Our target was a KTSC domain-containing protein from Gammaproteobacteria. The site lay across its strands, which carry V24, L32 and L73, and took in the loop from D28 to G29, a neighbouring helix and the end of the chain at E74.

The target sequence: MTPYANRSGDSGVVAYALVGDAIVVEFDGGALYLYDDVRPGAAQVRRMRALARAGRGLSGYISREVVGYRARLE

The starting binder, an antibody Fv: VH: QVHLVQSGAEVKKPGASVKVSCKASGYDFTLLMIHWVRQAPGQRLEWMGWIFLLIGYTRYSQKFQDRVTITRDTSASTAYMELSSLRSEDTAVYYCALLLTEIDGKLTYIWGQGTMVTVSS VL: DIVMTQSPDSLAVSLGERATINCKSSQNLYSDFFGRNLRAWYQQKPGQPPKLLFYWDFTRGSGVPDRFSGSGSGTDFTLTISSLQAEDVAVYYCHQSKGLPRTFGGGTKVEIK

This is the structural model for those sequences.
Amino acid sequence: MTPYANRSGDSGVVAYALVGDAIVVEFDGGALYLYDDVRPGAAQVRRMRALARAGRGLSGYISREVVGYRARLE
Amino acid sequence: QVHLVQSGAEVKKPGASVKVSCKASGYDFTLLMIHWVRQAPGQRLEWMGWIFLLIGYTRYSQKFQDRVTITRDTSASTAYMELSSLRSEDTAVYYCALLLTEIDGKLTYIWGQGTMVTVSS
Amino acid sequence: DIVMTQSPDSLAVSLGERATINCKSSQNLYSDFFGRNLRAWYQQKPGQPPKLLFYWDFTRGSGVPDRFSGSGSGTDFTLTISSLQAEDVAVYYCHQSKGLPRTFGGGTKVEIK
């Protein structure tokens, strides 16, 4: 897992992993979410991967735009 | 159908270590997060940590962080919890568990059968 | 740590009568981001691992009879058994998954009066 830079300072995202064409996102409180080309789909995953590397806008994008997740790991 | 099968009961002396195994089957092992939870006799359940098996990523309870190590062997589809510097207070049943919500809303919820660890002089 | 406080510690109820178990958390379990409460109820019988009854906003676990129900807020919530059956004798635990470490309540032992 790569720590999320959280350049805005207000994100609930703690860390992420870029795994193949997918992304795993860790949220505050220890939940992990897998996002892949099945759900939410390749286009949204590419956007999420770019926002994760940039360190800003990821949690806002997930909250407003992302239609779902492949799996939630609690 | 996911199954979690744990190693057998252990009796240990104070100061020793114990390593409990948890073998998963019936699902893609790498997509699992395995929790370790213990329960001393007559006591509440106590979370010790978890491992995300795809990348070996772990989180530990601060209470156990100095003494617990959670690992995996992907080729054996097995997670491990090792607790060192055992005391009588570590006498408990140790469980592995998972809870997973998949794309279709299907809930996968499994606890291992538990492993009794007894620490006595 | 998020402290989970259950009441009562034990409860004796006649067959067919209502049992009510309360849980209070030291922090609000509602997540604005996920739009749900991050909590659960478990049932545990002697010699067995816990069985999930409810999670989140009282989503029912697999095979959980209709006589079980959950209600409440992000800080105070309850488990109710509307008509106690013999097989409901167990210890019941509340649980939170909002924070690390994950924590459980102290348990409520339900017995037949």
């Amino acid at each position: 897992m790569t720590p999320y830079a959280n350049r805005s300072g207000d994100s609930g995202v703690v860390a992420y992993a870029l795994v193949g064409d997918a992304i795993v996102v860790e949220f505050d409180g220890g939940a992990l979410y897998l996002y892949d080309d099945v759900r939410p789909g390749a286009a949204q995953v590419r956007r999420m991967r770019a926002l994760a590397r940039a360190g800003r806008g990821l949690s806002g994008y997930i909250s407003r735009e992302v239609v779902g997740y492949r799996a939630r790991l609690e | 159908q996911v199954h979690l099968v744990q190693s057998g009961a252990e009796v240990k002396k104070p100061g020793a270590s114990v390593k409990v195994s948890c073998k998963a089957s019936g699902y893609d092992f790498t997509l699992l997060m395995i929790h370790w939870v213990r329960q001393a006799p007559g006591q509440r359940l106590e979370w010790m940590g978890w491992i995300f098996l795809l990348i070996g990523y772990t989180r530990y309870s601060q209470k156990f962080q100095d003494r617990v190590t959670i690992t995996r062997d992907t080729s054996a589809s097995t997670a491990y919890m090792e607790l060192s510097s055992l005391r009588s207070e570590d006498t408990a049943v140790y469980y592995c568990a998972l809870l997973l919500t998949e794309i279709d809303g299907k809930l996968t919820y499994i606890w291992g059968q538990g492993t009794m660890v007894t620490v006595s002089s | 740590d998020i402290v989970m406080t259950q009441s009562p510690d034990s409860l004796a109820v006649s067959l067919g009568e209502r049992a009510t178990i309360n849980c209070k958390s030291s922090q609000n379990l509602y997540s604005d981001f996920f739009g749900r409460n991050l909590r659960a109820w478990y049932q545990q019988k002697p010699g067995q691992p816990p069985k999930l009854l409810f999670y989140w906003d009282f989503t029912r676990g697999s095979g959980v009879p209709d006589r079980f129900s959950g209600s409440g807020s992000g800080t105070d919530f309850t488990l109710t058994i509307s008509s106690l059956q013999a097989e409901d004798v167990a210890v019941y635990y509340c649980h939170q998954s909002k924070g690390l470490p994950r924590t459980f309540g102290g348990g409520t032992k339900v017995e037949i009066k």

Every structure and outcome here was computed, with each predicted complex judged at its interface, and nothing was measured. Numbering runs sequentially along each chain. I'll call binder residues heavy or light, and any residue without that label is the target's.

We began with heavy L100V + light S31H. The leucine had rested against L73, while the serine had no lasting contact. This mutant came out ahead in the prediction and became the running best. The valine lost hold of the target, but the histidine hydrogen-bonded to D28. Its longer reach may have helped, though the two changes were not tested separately.

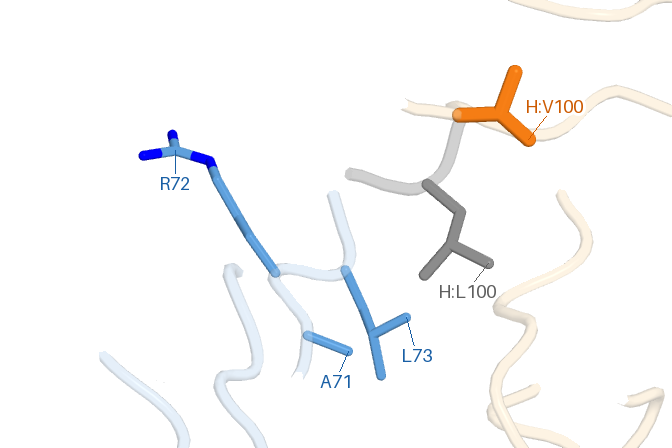
Heavy L100V near A71, R72 and L73, with the old side chain gray, the new one orange and target residues blue. The close-ups each come from a single predicted structure, whose polar contacts are dashed; the text goes by what most predictions agree on, which may be fewer bonds.

Light K98R changed a CDR-L3 lysine that only grazed D28 and G29. It scored above the running best, and the change was kept. The arginine formed a salt bridge with D28. Both side chains are positive, so the gain probably came from the reach and shape of the guanidinium group, which pairs well with a carboxylate.

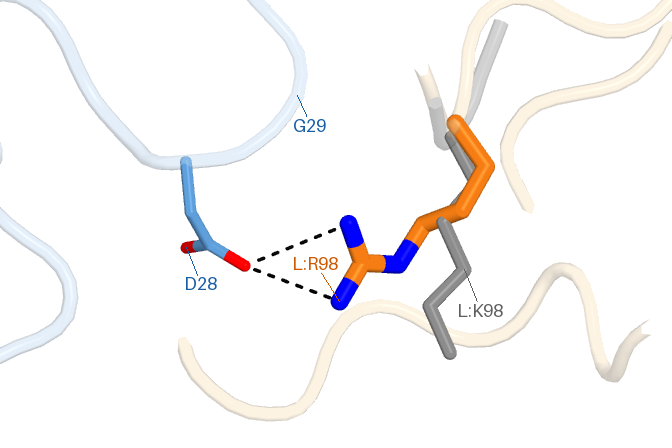
Light K98R beside D28 and G29.

Next was heavy M33K + light G99A. The methionine had packed against L32, L73 and E74, and the glycine had brushed G29. The mutant was expected to be a stronger binder, and both changes were carried forward. The lysine kept that packing and added hydrogen bonds to the backbone of G30, L73 and E74, while the alanine still just brushed G29. An amine on a flexible carbon stem seemed to suit this mix of greasy side chains and backbone oxygens, although its effect was not isolated.

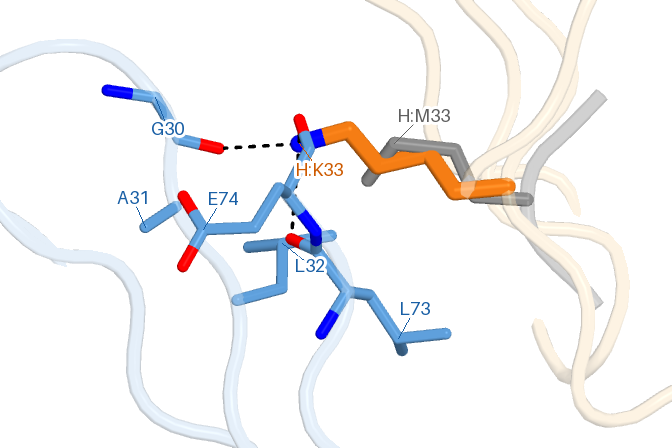
Heavy M33K among G30, A31, L32, L73 and E74.

Heavy T108S + light G61A altered two residues with no steady hold on the target. The prediction came out about level, so the running best stood. Neither replacement made contact, which probably explained the indifference.

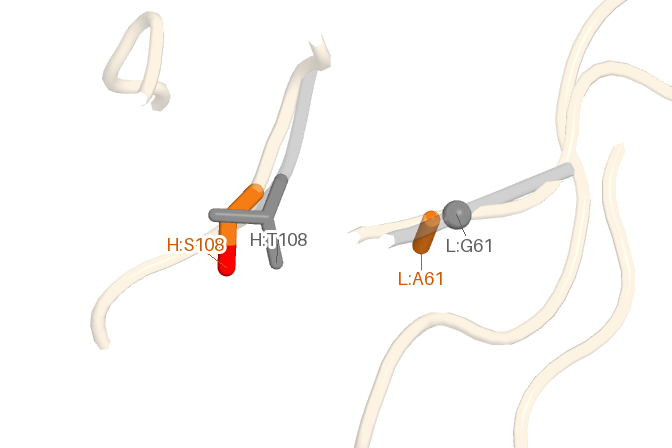
Heavy T108S and light G61A, with no target residue close enough to draw.

Light F34L replaced a CDR-L1 ring that lay against F27, A31 and Y33. This mutant fell behind in the prediction. Of those three, the leucine reached only Y33. It was still hydrophobic, but apparently covered this aromatic patch less well than a broad, flat ring.

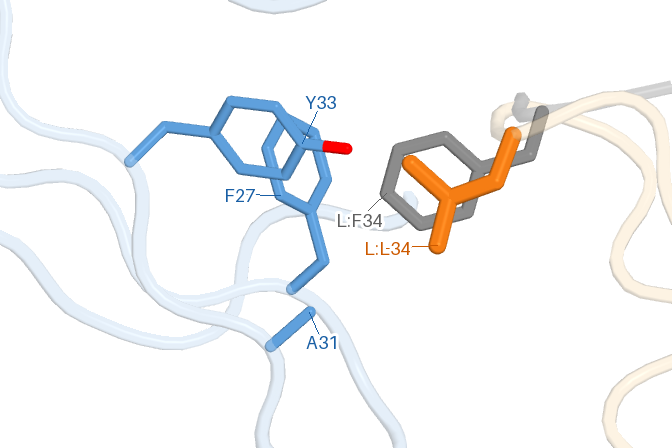
Light F34L beside F27, A31 and Y33.

The same change returned in heavy L54G + light F34L, where the heavy-chain leucine had been touching the target's L34. The pair scored below the running best. The glycine made no steady contact, and light L34 reached F27 and Y33 but again missed A31. Since light F34L had already cost something alone, the glycine's share was unclear.

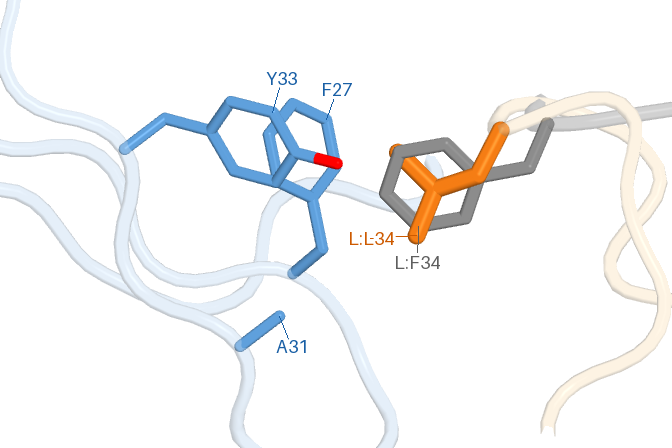
Light F34L, from the double mutant, with F27, A31 and Y33.

Heavy F52Y added a hydroxyl to the CDR-H2 ring that sat on V24, L32 and L73. The mutant scored about even with the running best and was not adopted. Tyrosine kept all three contacts, suggesting that the ring did the work and the hydroxyl was merely tolerated.

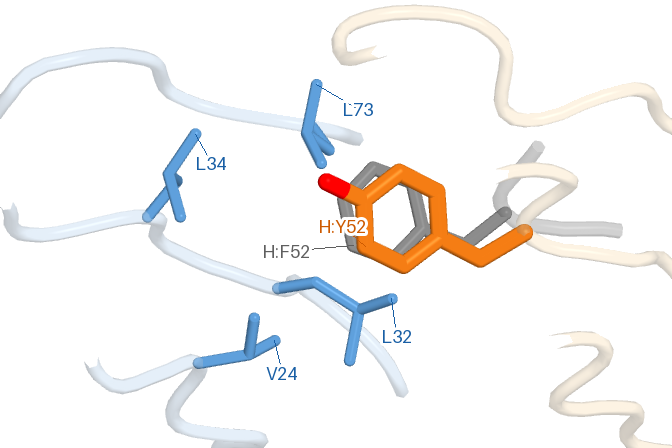
Heavy F52Y among the target's V24, L32, L34 and L73.

In light F33Y + light S97G, the phenylalanine had packed against F27 and the helix residues S59, I62 and S63, while the serine had skimmed G29. A weaker binder was expected. Yet the tyrosine kept that packing and added a hydrogen bond to the backbone of S63. The glycine still skimmed G29, though light L100 lost its packing there. Glycine may have loosened CDR-L3, but the contacts did not settle the cause.

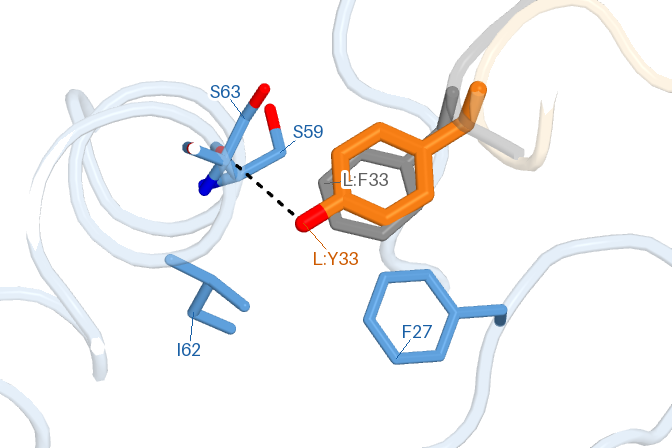
Light F33Y against F27, S59, I62 and S63.

Heavy F52H + light L100A changed the ring on V24, L32 and L73 together with a leucine that leaned on G29. The prediction put this mutant behind. Histidine held only L32, and the alanine lost contact. A smaller, more polar ring probably suited the hydrophobic patch poorly, though either change could have contributed.

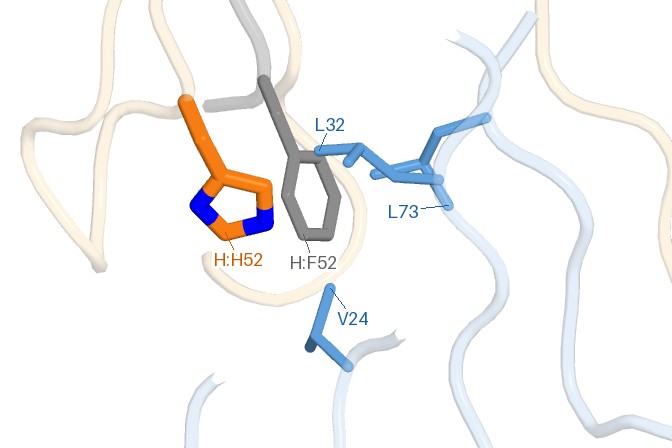
Heavy F52H beside V24, L32 and L73.

Light F33W + light S97A revisited the ring against F27 and the helix, and the serine at the edge of G29. It scored below the running best. Both new residues touched what the old ones had, so the contacts offered no explanation.

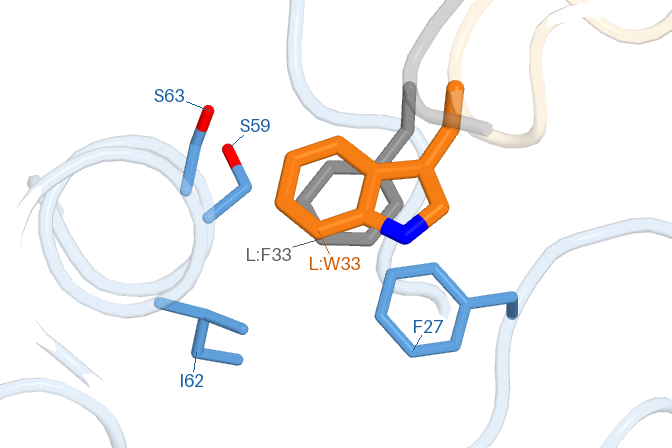
Light F33W with F27, S59, I62 and S63.

Then came heavy I55L + light R102Q. The isoleucine had packed on M1 and V19, and the arginine had hydrogen-bonded to the backbone of G29 and E74. The two designs were roughly tied in the prediction, and the running best stayed. The leucine kept only M1 and the glutamine hardly reached E74, but heavy L99 and heavy T101 gained backbone hydrogen bonds to E74 and R72, perhaps offsetting the losses.

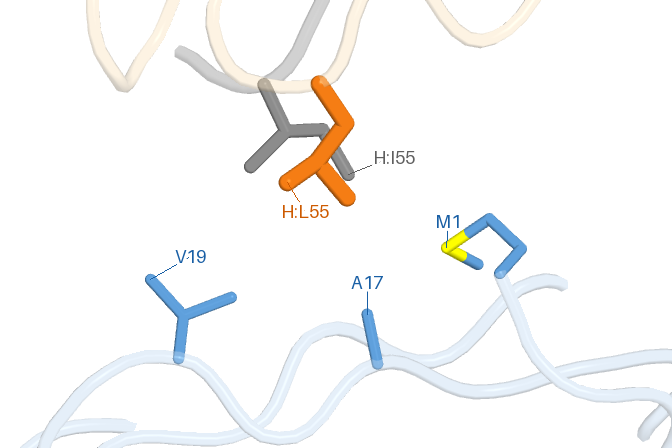
Heavy I55L near M1, A17 and V19.

Heavy F52R put a charge in place of the ring on V24, L32 and L73. This mutant was expected to be a far weaker binder. No reliable pose emerged, so there were no new contacts to read. Burying a guanidinium group among hydrophobic side chains would be costly, and that was the likely trouble.

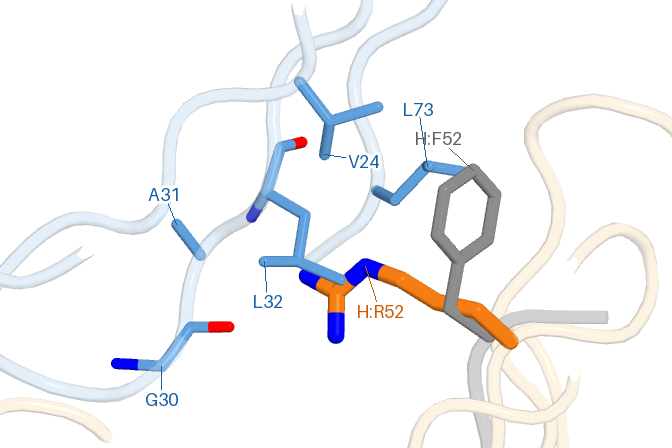
Heavy F52R, laid onto the earlier design's pose, with V24, G30, A31, L32 and L73.

With heavy W50Q + light R102Y, we changed a tryptophan that covered G30 and L32, and the arginine bonded to the backbone of G29 and E74. The mutant came out behind in the prediction. Glutamine only brushed G30, and tyrosine kept the bond to G29 alone. The arginine had been replaced earlier without a net cost, which pointed tentatively to the loss of the tryptophan's broad surface.

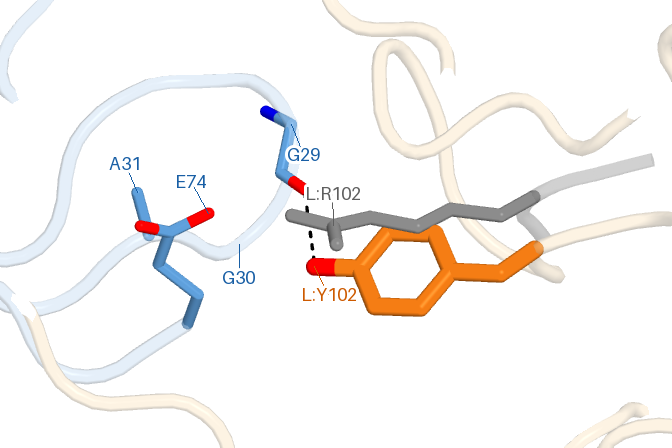
Light R102Y near G29, G30, A31 and E74.

Heavy F52G + light S97P changed the ring over V24, L32 and L73, along with the serine that grazed G29. It scored far below the running best. Glycine made only a glancing contact with L32, and proline still grazed G29. Leaving the hydrophobic patch uncovered was a plausible cause, although proline could also have strained CDR-L3.

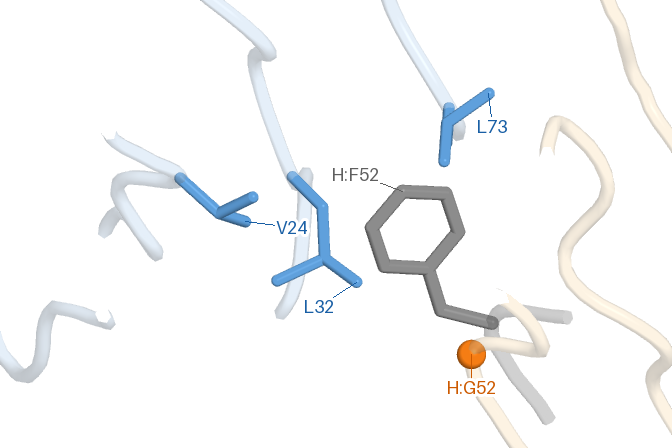
Heavy F52G beside V24, L32 and L73.

Heavy K33R exchanged the lysine that packed on L32, L73 and E74 and bonded to the backbone of G30, L73 and E74. The result was expected to be a weaker binder. Arginine kept all those contacts, but heavy W50 lost G30, and light L100 and light R102 lost their hold on G29. The bulkier head may have crowded its neighbours.

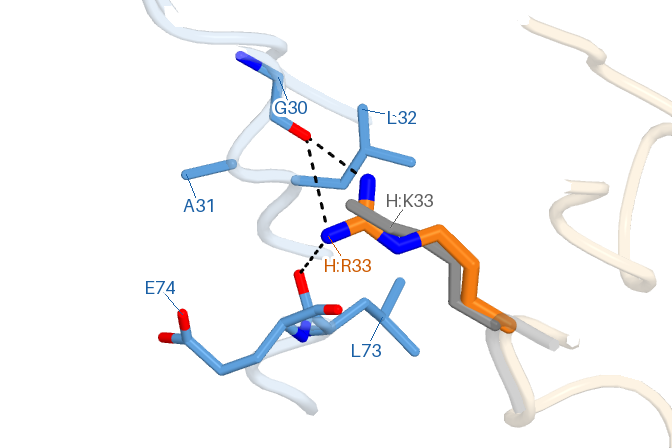
Heavy K33R among G30, A31, L32, L73 and E74.

In heavy L53V + heavy Y109D, the leucine had no regular contact and the tyrosine had just reached E74. This mutant came out ahead in the prediction and took over as the running best. Neither new residue held the target. However, heavy L54 moved from the target's L34 to V19, and heavy V100 gained packing on E74 and a backbone hydrogen bond to R72. The benefit was probably indirect, through resettled loops, and could not be assigned to either change.

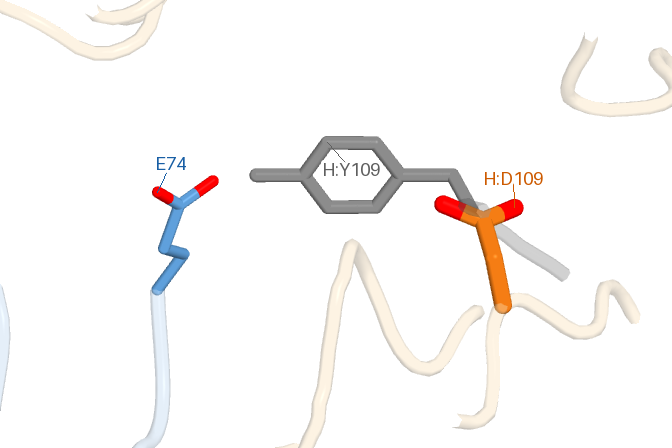
Heavy Y109D near E74.

Heavy K33F + light A99D replaced the lysine bonded to the backbone of G30, L73 and E74, and an alanine at the fringe of G29. The pair scored below the running best. Phenylalanine packed on L32, A71, R72 and L73 but could make none of those bonds, and heavy H35 lost its own bond to E74. Packing seemed a poor substitute here, though the aspartate, still skimming G29, also brought a negative charge toward the acidic D28.

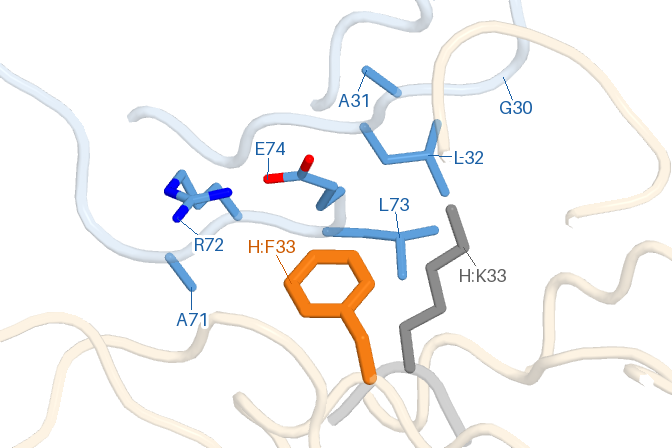
Heavy K33F with G30, A31, L32, A71, R72, L73 and E74.

Heavy I103V + light L100F changed an isoleucine resting on L73 and a leucine that by now only brushed G29 and G30. The predicted outcome was about the same, and neither change was kept. Valine gave up L73 and scarcely reached R70 and A71, while phenylalanine packed onto both glycines. Loss and gain may have cancelled.

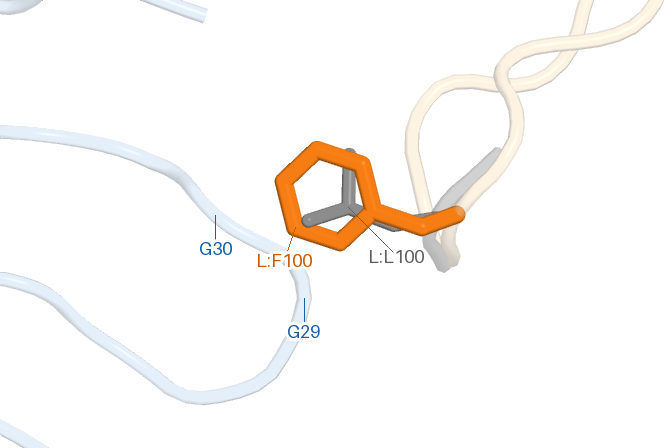
Light L100F against G29 and G30.

The best design overall carried heavy M33K + L53V + L100V + Y109D and light S31H + K98R + G99A. It came out far ahead of the start in the prediction, with a confidently modelled interface.

Its sequence: VH: QVHLVQSGAEVKKPGASVKVSCKASGYDFTLLKIHWVRQAPGQRLEWMGWIFVLIGYTRYSQKFQDRVTITRDTSASTAYMELSSLRSEDTAVYYCALLVTEIDGKLTDIWGQGTMVTVSS VL: DIVMTQSPDSLAVSLGERATINCKSSQNLYHDFFGRNLRAWYQQKPGQPPKLLFYWDFTRGSGVPDRFSGSGSGTDFTLTISSLQAEDVAVYYCHQSRALPRTFGGGTKVEIK

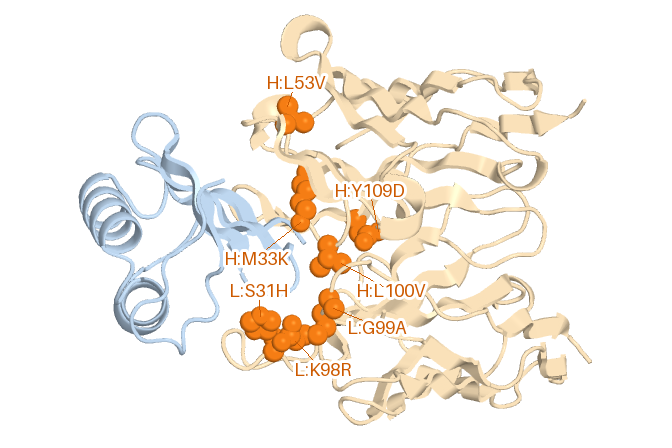
The whole final complex, target in pale blue and binder in pale orange, with side chains that differ from the start as orange spheres.

So what did this target want? The predictions favored phenylalanine or tyrosine at heavy 52, over V24, L32 and L73, and lysine at heavy 33, where it could both pack and bond to the backbone. At D28 they favored arginine at light 98, with histidine at light 31 as a second partner. They also favored keeping the rings around the site: phenylalanines at light 33 and 34 against F27, the helix and Y33, and probably tryptophan at heavy 50.

Charge pairs completed the modelled interface, with heavy R59 meeting E26, heavy E102 meeting R72, and heavy D104 meeting R39 and R70, though none of these was varied. The clearest things to avoid were a charge at heavy 52, arginine at heavy 33 and leucine at light 34. On the evidence of paired changes, the predictions also argued against glycine or histidine at heavy 52, and against giving up the hydrogen bonds at heavy 33 for a purely hydrophobic ring.